The target is cytidylate kinase from an archaeon of the TACK group, an enzyme that transfers phosphate from ATP to CMP. The site is a broad cleft lined by helices, loops and short stretches of strand.

Target sequence: MTKSIVISGPPAVGKTTVAKGLAEEFNLTYLSGGDVLKELAREQGFQVDGDDWWDTEEGMEFLGQRETNSEFDKKVDQKLVDLFNKGGMVITSYTLPWLVKNGIKIWLDGSHASSSERMQNRDKMSSQEAYEVTKERYDKNKALYKKLYNFDFGEDTSVFDKIIDTDNLNAKQVIEISKETVRELL

Starting minibinder, 70 residues long: SNSPNGKKTEAEKRAVYEALMAEIMAYLAMIRALKKAAGGNISDDVEEQISDLLEDFLGLMIEMLRQLQQ

Folding the sequences together gives this model.
């Protein structure tokens, strides 16, 4: 089975575009962090399908449960690790690079400001609001990850095979650098 | 919280759960707004923003659920 790849980085830096490009180029399966929650819900017998599964009555019931699943947090982390270690995946994840020992790890560094600036004014406002929410959570989650996993998320990038500064590159250039990195490490 | 040993009371646990669910509903409304503004053509940038929101919630939900199981 081909080594799995994890793409990490701050919010809205282009992780999805790069991950999809790598999955297509190397015939791998792309997964996001939300896909892990969906798979865990299915394993518990919830009928969750589609891209908007979290917005269904069944999805909300899964997300709201707490009293019958005392090991939920361990299951989520273990599921993510297990999927990655099977090989053949490209996964976008904030924390997975620090949770696994093997595979190919790429950090995309930079801001999404250039992507946001190309959107129309109406689309740009909705995107800006979403970015501000995710940036606030990203900053708060650094303390959470230090408490939970004892690593300096976003600061200690020594676990990564490649760090790509995206601020002066377009999406196509970032994808090509990522592809070359993967070819060298496969 | 003024709980001895840092443990939460049942009332505090209920308030944390209610705040989490309210936050989830607010973020789902935001995701719906992003999808509506994009129309039927969701760009990779918008898709990533949705994924980032869900991943941030995953981390927060896990921490809060750990606190509520004490």
């Amino acid at each position: 089975m081909t080594k799995s790849i994890v793409i990490s980085g701050p919010p809205a830096v282009g992780k999805t575009t790069v991950a999809k490009g790598l999955a297509e180029e190397f015939n791998l399966t792309y997964l996001s962090g939300g896909d892990v929650l969906k798979e865990l819900a299915r394993e518990q017998g919830f009928q969750v399908d589609g891209d908007d599964w979290w917005d269904t009555e069944e999805g909300m019931e899964f997300l709201g449960q707490r009293e019958t699943n005392s090991e939920f947090d361990k299951k989520v982390d273990q599921k993510l690790v297990d999927l990655f270690n099977k090989g053949g995946m490209v996964i976008t994840s904030y924390t997975l690079p620090w949770l696994v020992k093997n595979g190919i790890k790429i950090w995309l560094d930079g801001s999404h400001a250039s992507s946001s600036e190309r959107m129309q004014n109406r689309d740009k406002m909705s995107s800006q609001e979403a970015y501000e929410v995710t940036k606030e959570r990203y900053d708060k989650n650094k303390a959470l990850y230090k408490k939970l996993y004892n690593f300096d998320f976003g600061e200690d990038t020594s676990v990564f095979d490649k760090i790509i500064d995206t601020d002066n590159l377009n999406a196509k250039q970032v994808i090509e650098i990522s592809k070359e990195t993967v070819r060298e490490l496969l | 919280s003024n709980s001895p040993n840092g443990k939460k009371t049942e009332a505090e646990k209920r308030a944390v759960y209610e705040a989490l669910m309210a936050e989830i509903m607010a973020y789902l409304a935001m995701i719906r707004a992003l999808k509506k503004a994009a129309g039927g053509n969701i760009s990779d940038d918008v898709e990533e923003q949705i994924s980032d929101l869900l991943e941030d919630f995953l981390g927060l939900m896990i921490e809060m659920l750990r606190q509520l199981q004490q």

The binder meets the site with two helices. The first passes target W54 and G64, while the second runs from the target's P11 to T17 segment, past Y94, toward F72 and D73. All structures and binding outcomes here are computed predictions, not measurements. Each variant is built on the best design so far, the incumbent, and compared with it.

We begin with K to E at position 36 together with Q to R at position 69. Binder K36, in the first helix, has no lasting target contact; binder Q69, in the second, hydrogen-bonds to the backbone of target N69 and rests against S70. Put simply, the pair is predicted to make this binder stick far more tightly, and both changes are kept. E36 also lacks a steady partner, but R69 forms a salt bridge with target D73 and bonds to the S70 backbone. That charge pairing is a plausible cause, although contacts also shift elsewhere and neither change is tested alone.

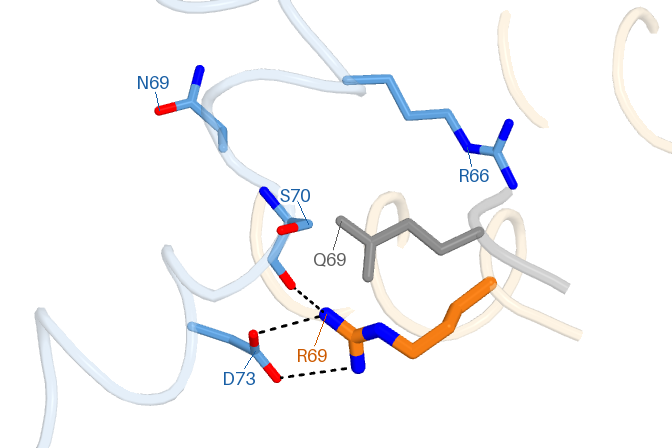
Q to R at position 69, with the old side chain gray, the new one orange, and target R66, N69, S70 and D73 blue. Dashes in these pictures mark polar contacts in a single prediction; some don't hold up in repeat predictions, and the text doesn't count them.

Next comes F to Y at position 57, in the second helix, where the phenylalanine lies against target L37, W54 and L63. Benchmarked against the incumbent, this variant ranks far lower for predicted binding and is dropped. No reliable pose emerges, so there are no new contacts to read. Tyrosine adds only a hydroxyl, which may be costly to fit and bury among such nonpolar neighbors.

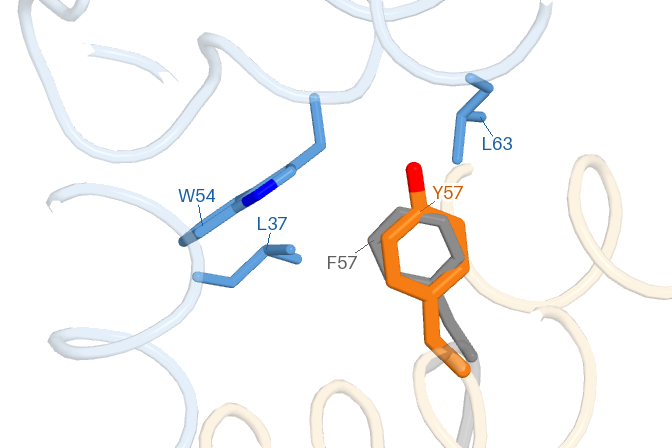
F to Y at position 57, with target L37, W54 and L63.

Now take S to Q at position 43 with E to I at position 55. Binder S43 is a loop residue without a steady partner, while E55, in the second helix, sits against target S93 and Y94 and hydrogen-bonds to the Y94 backbone. If these changes are introduced, binding is expected to weaken greatly, so the incumbent stays. The variant cannot be placed with confidence. Isoleucine's side chain cannot accept a hydrogen bond, which may explain the loss, but the loop change could contribute.

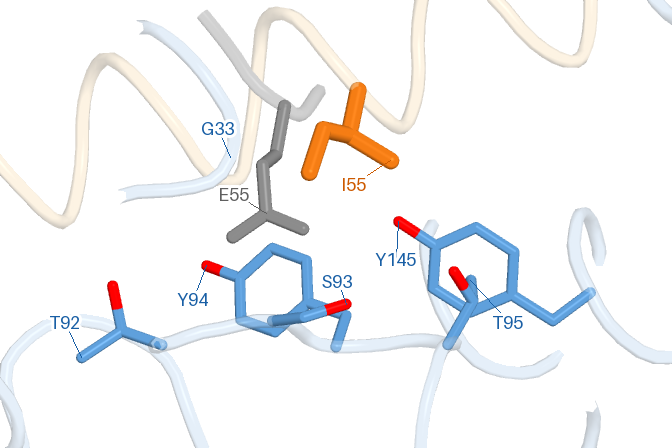
E to I at position 55, with the variant laid onto the earlier design's pose near target S93, Y94 and T95.

Consider V to Y at position 46, a second-helix residue that makes no persistent contact with the target. Introducing tyrosine leaves predicted binding essentially intact, and valine is retained. The ring finds no regular partner either, suggesting that this position has room for bulk but little to gain from it.

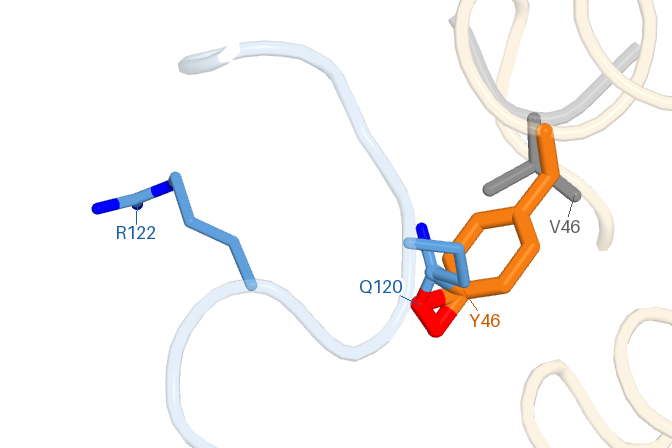
V to Y at position 46, with target Q120 and R122.

The next change is D to E at position 56, in the second helix, where the aspartate forms a salt bridge with target R137. Following this change, predicted binding is greatly enhanced, and the variant becomes the incumbent. E56 keeps the bridge, hydrogen-bonds to target Y94, and lies against Y94 and N141. Elsewhere, binder E47, E48 and S51 gain hydrogen bonds to target Y30, T16 and S32, respectively, while binder F57 loses touch with target L37 and L63. Glutamate carries the same charge one methylene farther out, so better reach is the likely reason.

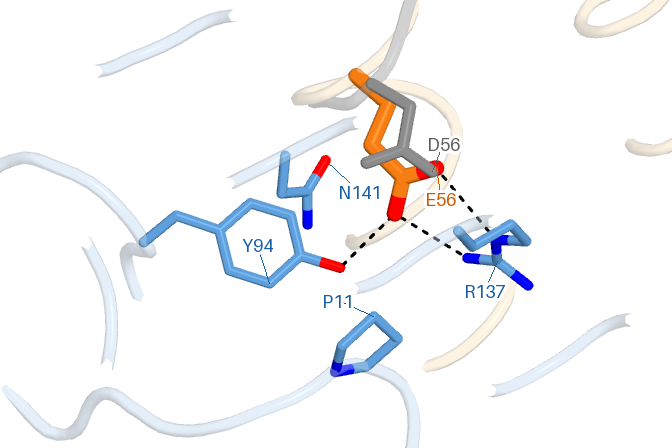
D to E at position 56, with target P11, Y94, R137 and N141.

Earlier in that helix, we try E to W at position 47. The glutamate touches target T16, pairs with K20 and hydrogen-bonds to Y30. If this change is applied, computed binding goes down sharply, so E47 stays. The prediction yields no trustworthy pose. Presumably a large neutral ring is a poor substitute for a carboxylate beside a lysine and a tyrosine hydroxyl.

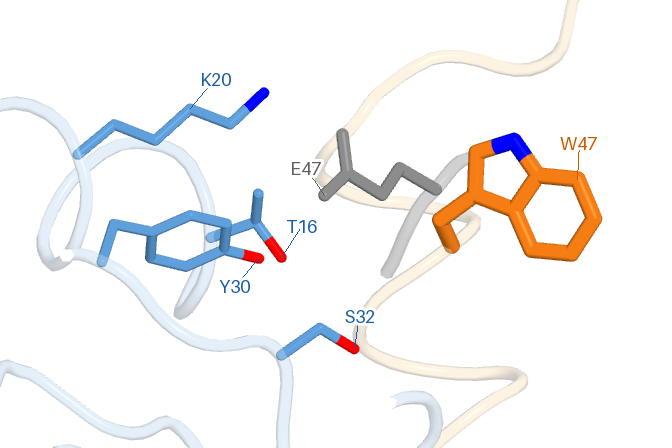
E to W at position 47, with the variant laid onto the earlier design's pose near target T16, K20, Y30 and S32.

Another variant combines E to G at position 47 with E to Q at position 56. The former glutamate engages target T16, K20 and Y30, and the latter Y94, R137 and N141. In short, these changes make the modelled binder stick far less tightly, and neither is kept. It adopts a different pose, with no stable contact from G47. Q56 lies against target Y94, R137 and Y138 and hydrogen-bonds to N141 and the backbones of T134 and Y138. The new bonds apparently cannot replace the lost salt bridges, though glycine may also loosen the helix, and the effects cannot be separated.

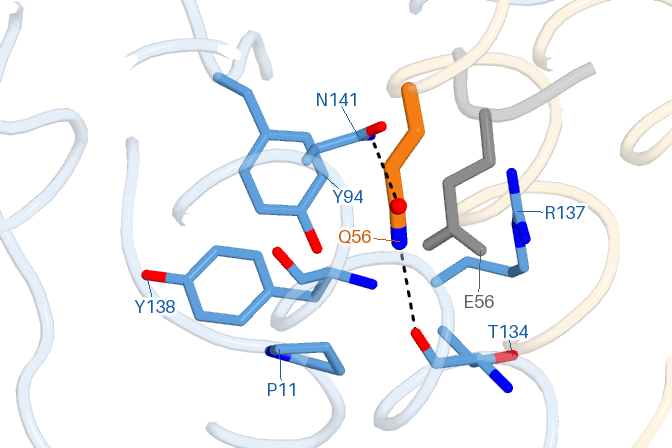
E to Q at position 56, with target Y94, T134, R137, Y138 and N141.

Turn to the first helix and Y to N at position 17, where the incumbent's tyrosine leans on target L63. Set against the incumbent, the variant ranks lower for predicted binding and is set aside. N17 keeps no steady hold on the target, probably because a short polar side chain cannot cover the surface that the ring reaches.

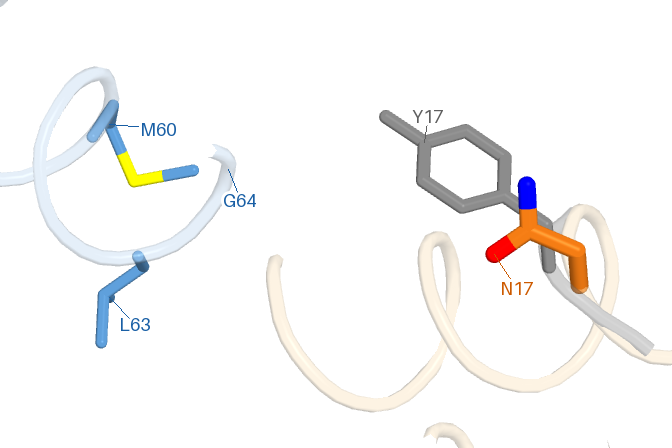
Y to N at position 17, with target M60, L63 and G64.

Back in the second helix, we have F to I at position 57. In the current incumbent, this phenylalanine rests on target W53. If isoleucine is introduced, binding is predicted to improve, and the change is carried forward. I57 only grazes target L63, so its own contacts do not explain the gain. Binder Y17 picks up contacts with target G64 and R66, and binder M21 with G64, although binder E47 and E55 lose some of theirs. A smaller nonpolar residue may let the helices settle better, which would also fit tyrosine's poor showing here.

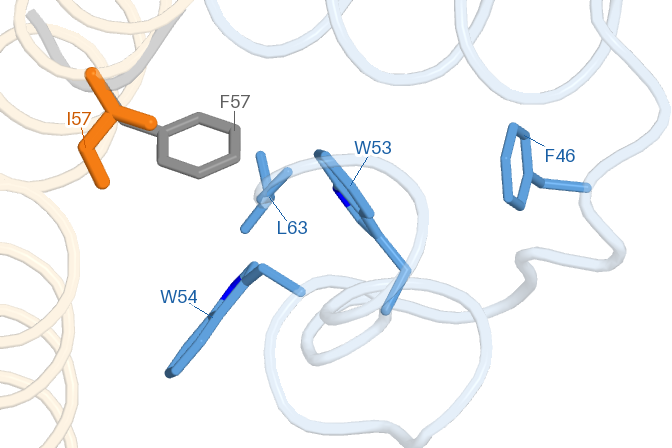
F to I at position 57, with target F46, W53, W54 and L63.

Next is I to F at position 31, where the first helix meets target W54. Introducing phenylalanine leaves computed binding about where it is, so I31 remains. F31 still touches W54 and also reaches target D52, while binder E23 and Y27 lose their bonds to target K140. Gains and losses may roughly cancel, with either hydrophobic side chain serving against the tryptophan.

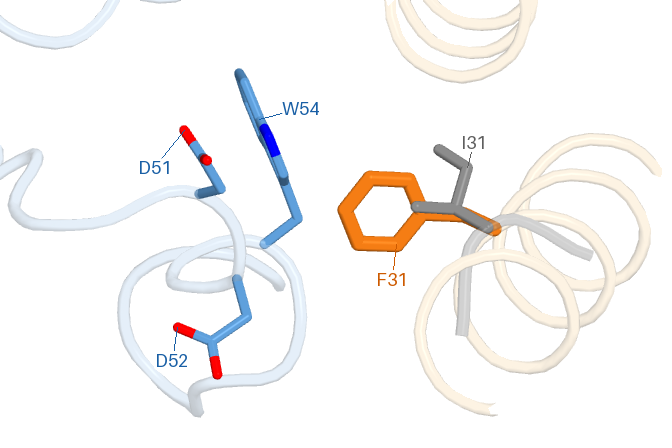
I to F at position 31, with target D51, D52 and W54.

One helical turn along is K to H at position 35. The lysine lies against target D52 and W54 and forms a salt bridge with that aspartate. Following the change, predicted binding is practically unaltered, and the incumbent stands. H35 stays against W54 and hydrogen-bonds to target D51, which may compensate for the missing bridge.

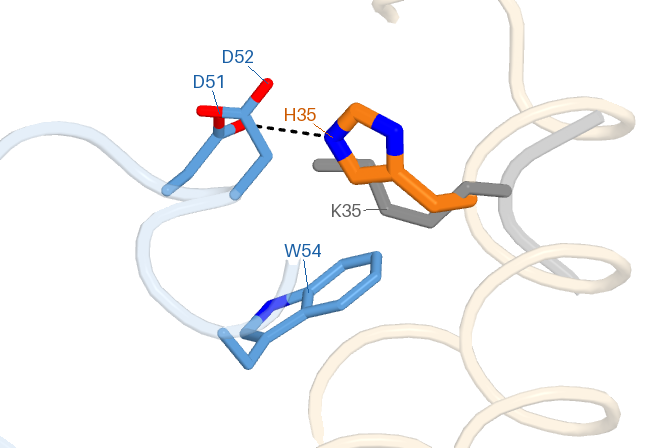
K to H at position 35, with target D51, D52 and W54.

Late in the second helix, E to L at position 63 comes with R to Q at position 66. Binder E63 touches target L144, K147 and L148, pairing its charge with K147; binder R66 pairs with target D73, lies on L148 and bonds to its backbone. If both changes are applied, predicted binding goes down steeply, and they are discarded. The pose shifts, with binder L63 against target L144, Y145, L148 and Y149, and binder Q66 against Y149. Added hydrophobic contact seems not to repay the lost charge pairs, though neither change can be blamed alone.

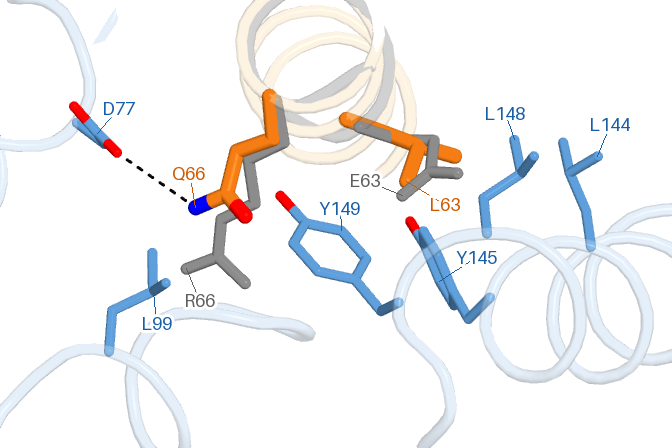
E to L at position 63 and R to Q at position 66, with the old binder laid onto the new pose near target L144, Y145, L148 and Y149.

Now consider Y to W at position 17. By this stage the tyrosine hydrogen-bonds to the backbone of target G64 and lies over target G64 and R66. Put simply, tryptophan is expected to make the binder stick about as before, and Y17 is retained. W17 reproduces those contacts. Taken with the asparagine result, this suggests that the position suits a large aromatic side chain.

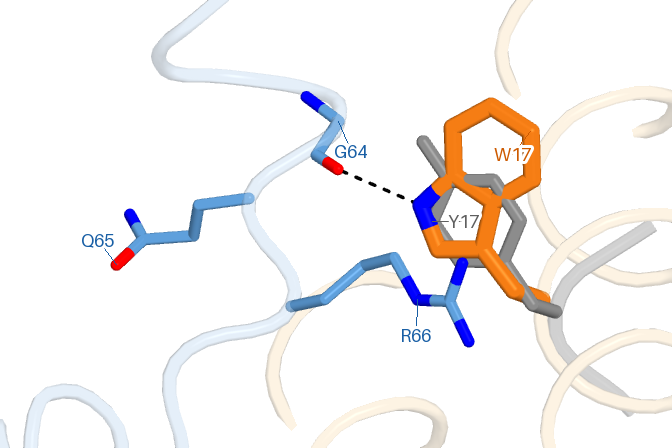
Y to W at position 17, with target G64, Q65 and R66.

In the second helix, take Q to V at position 49. The glutamine hydrogen-bonds to the backbone of target R118 and touches M119. Compared with the incumbent, this variant ranks far lower for modelled binding and is not kept. V49 still meets M119 but loses the hydrogen bond, and binder E23 and Y27 let go of target K140. The missing amide probably matters, and valine's branching near the backbone may also suit the helix poorly.

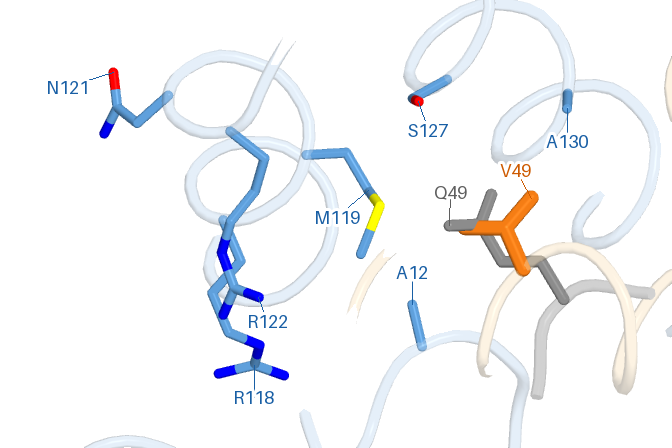
Q to V at position 49, with target R118, M119, R122 and S127.

Farther along is L to E at position 54, where leucine nestles against target G34, L37 and W54. If glutamate is introduced, predicted binding stays about the same, and leucine is retained. E54 keeps target G34 and L37 but loses the tryptophan, while binder K35 gains a bond to the backbone of target D51. Glutamate's methylenes may preserve enough of the packing.

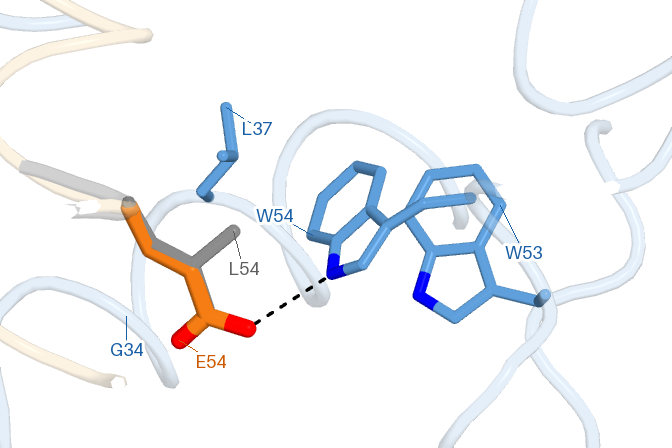
L to E at position 54, with target G34, L37, W53 and W54.

The best design overall carries K to E at position 36, D to E at position 56, F to I at position 57 and Q to R at position 69. Its predicted binding is far better than that of the starting design, and its interface is modelled with confidence.

Final sequence: SNSPNGKKTEAEKRAVYEALMAEIMAYLAMIRALKEAAGGNISDDVEEQISDLLEEILGLMIEMLRQLRQ

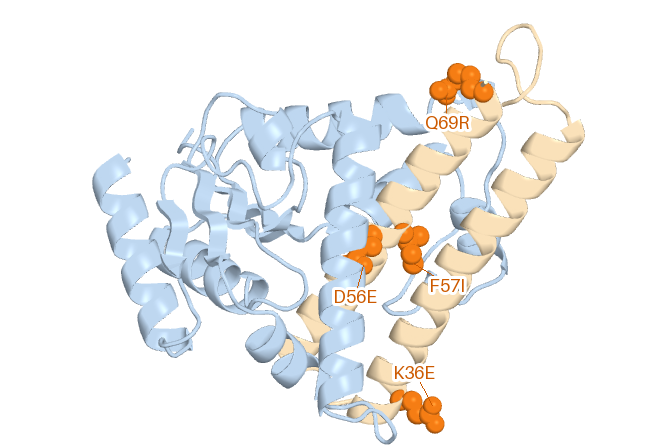
The whole final complex, with the target pale blue, the binder pale orange, and side chains that differ from the start shown as orange spheres.

What does this target want from a binder? The predictions favor a second helix whose charges complement the cleft: binder E47 facing target K20, a glutamate at position 56 reaching target R137 and Y94, and a polar Q49 bonding to the target backbone. Paired changes also support, less directly, binder E55 at target Y94, binder E63 at target K147, and binder R66 and R69 at target D73. Binder E48 and D52 engage target K15 and the nearby backbone, though neither is varied.

The predictions also favor a large aromatic residue at position 17 and a modest nonpolar one at 57, while positions 31, 35, 46 and 54 tolerate the substitutes tried. They argue against tyrosine at 57, asparagine at 17, valine at 49, and trading the second helix's salt bridges for neutral or hydrophobic side chains.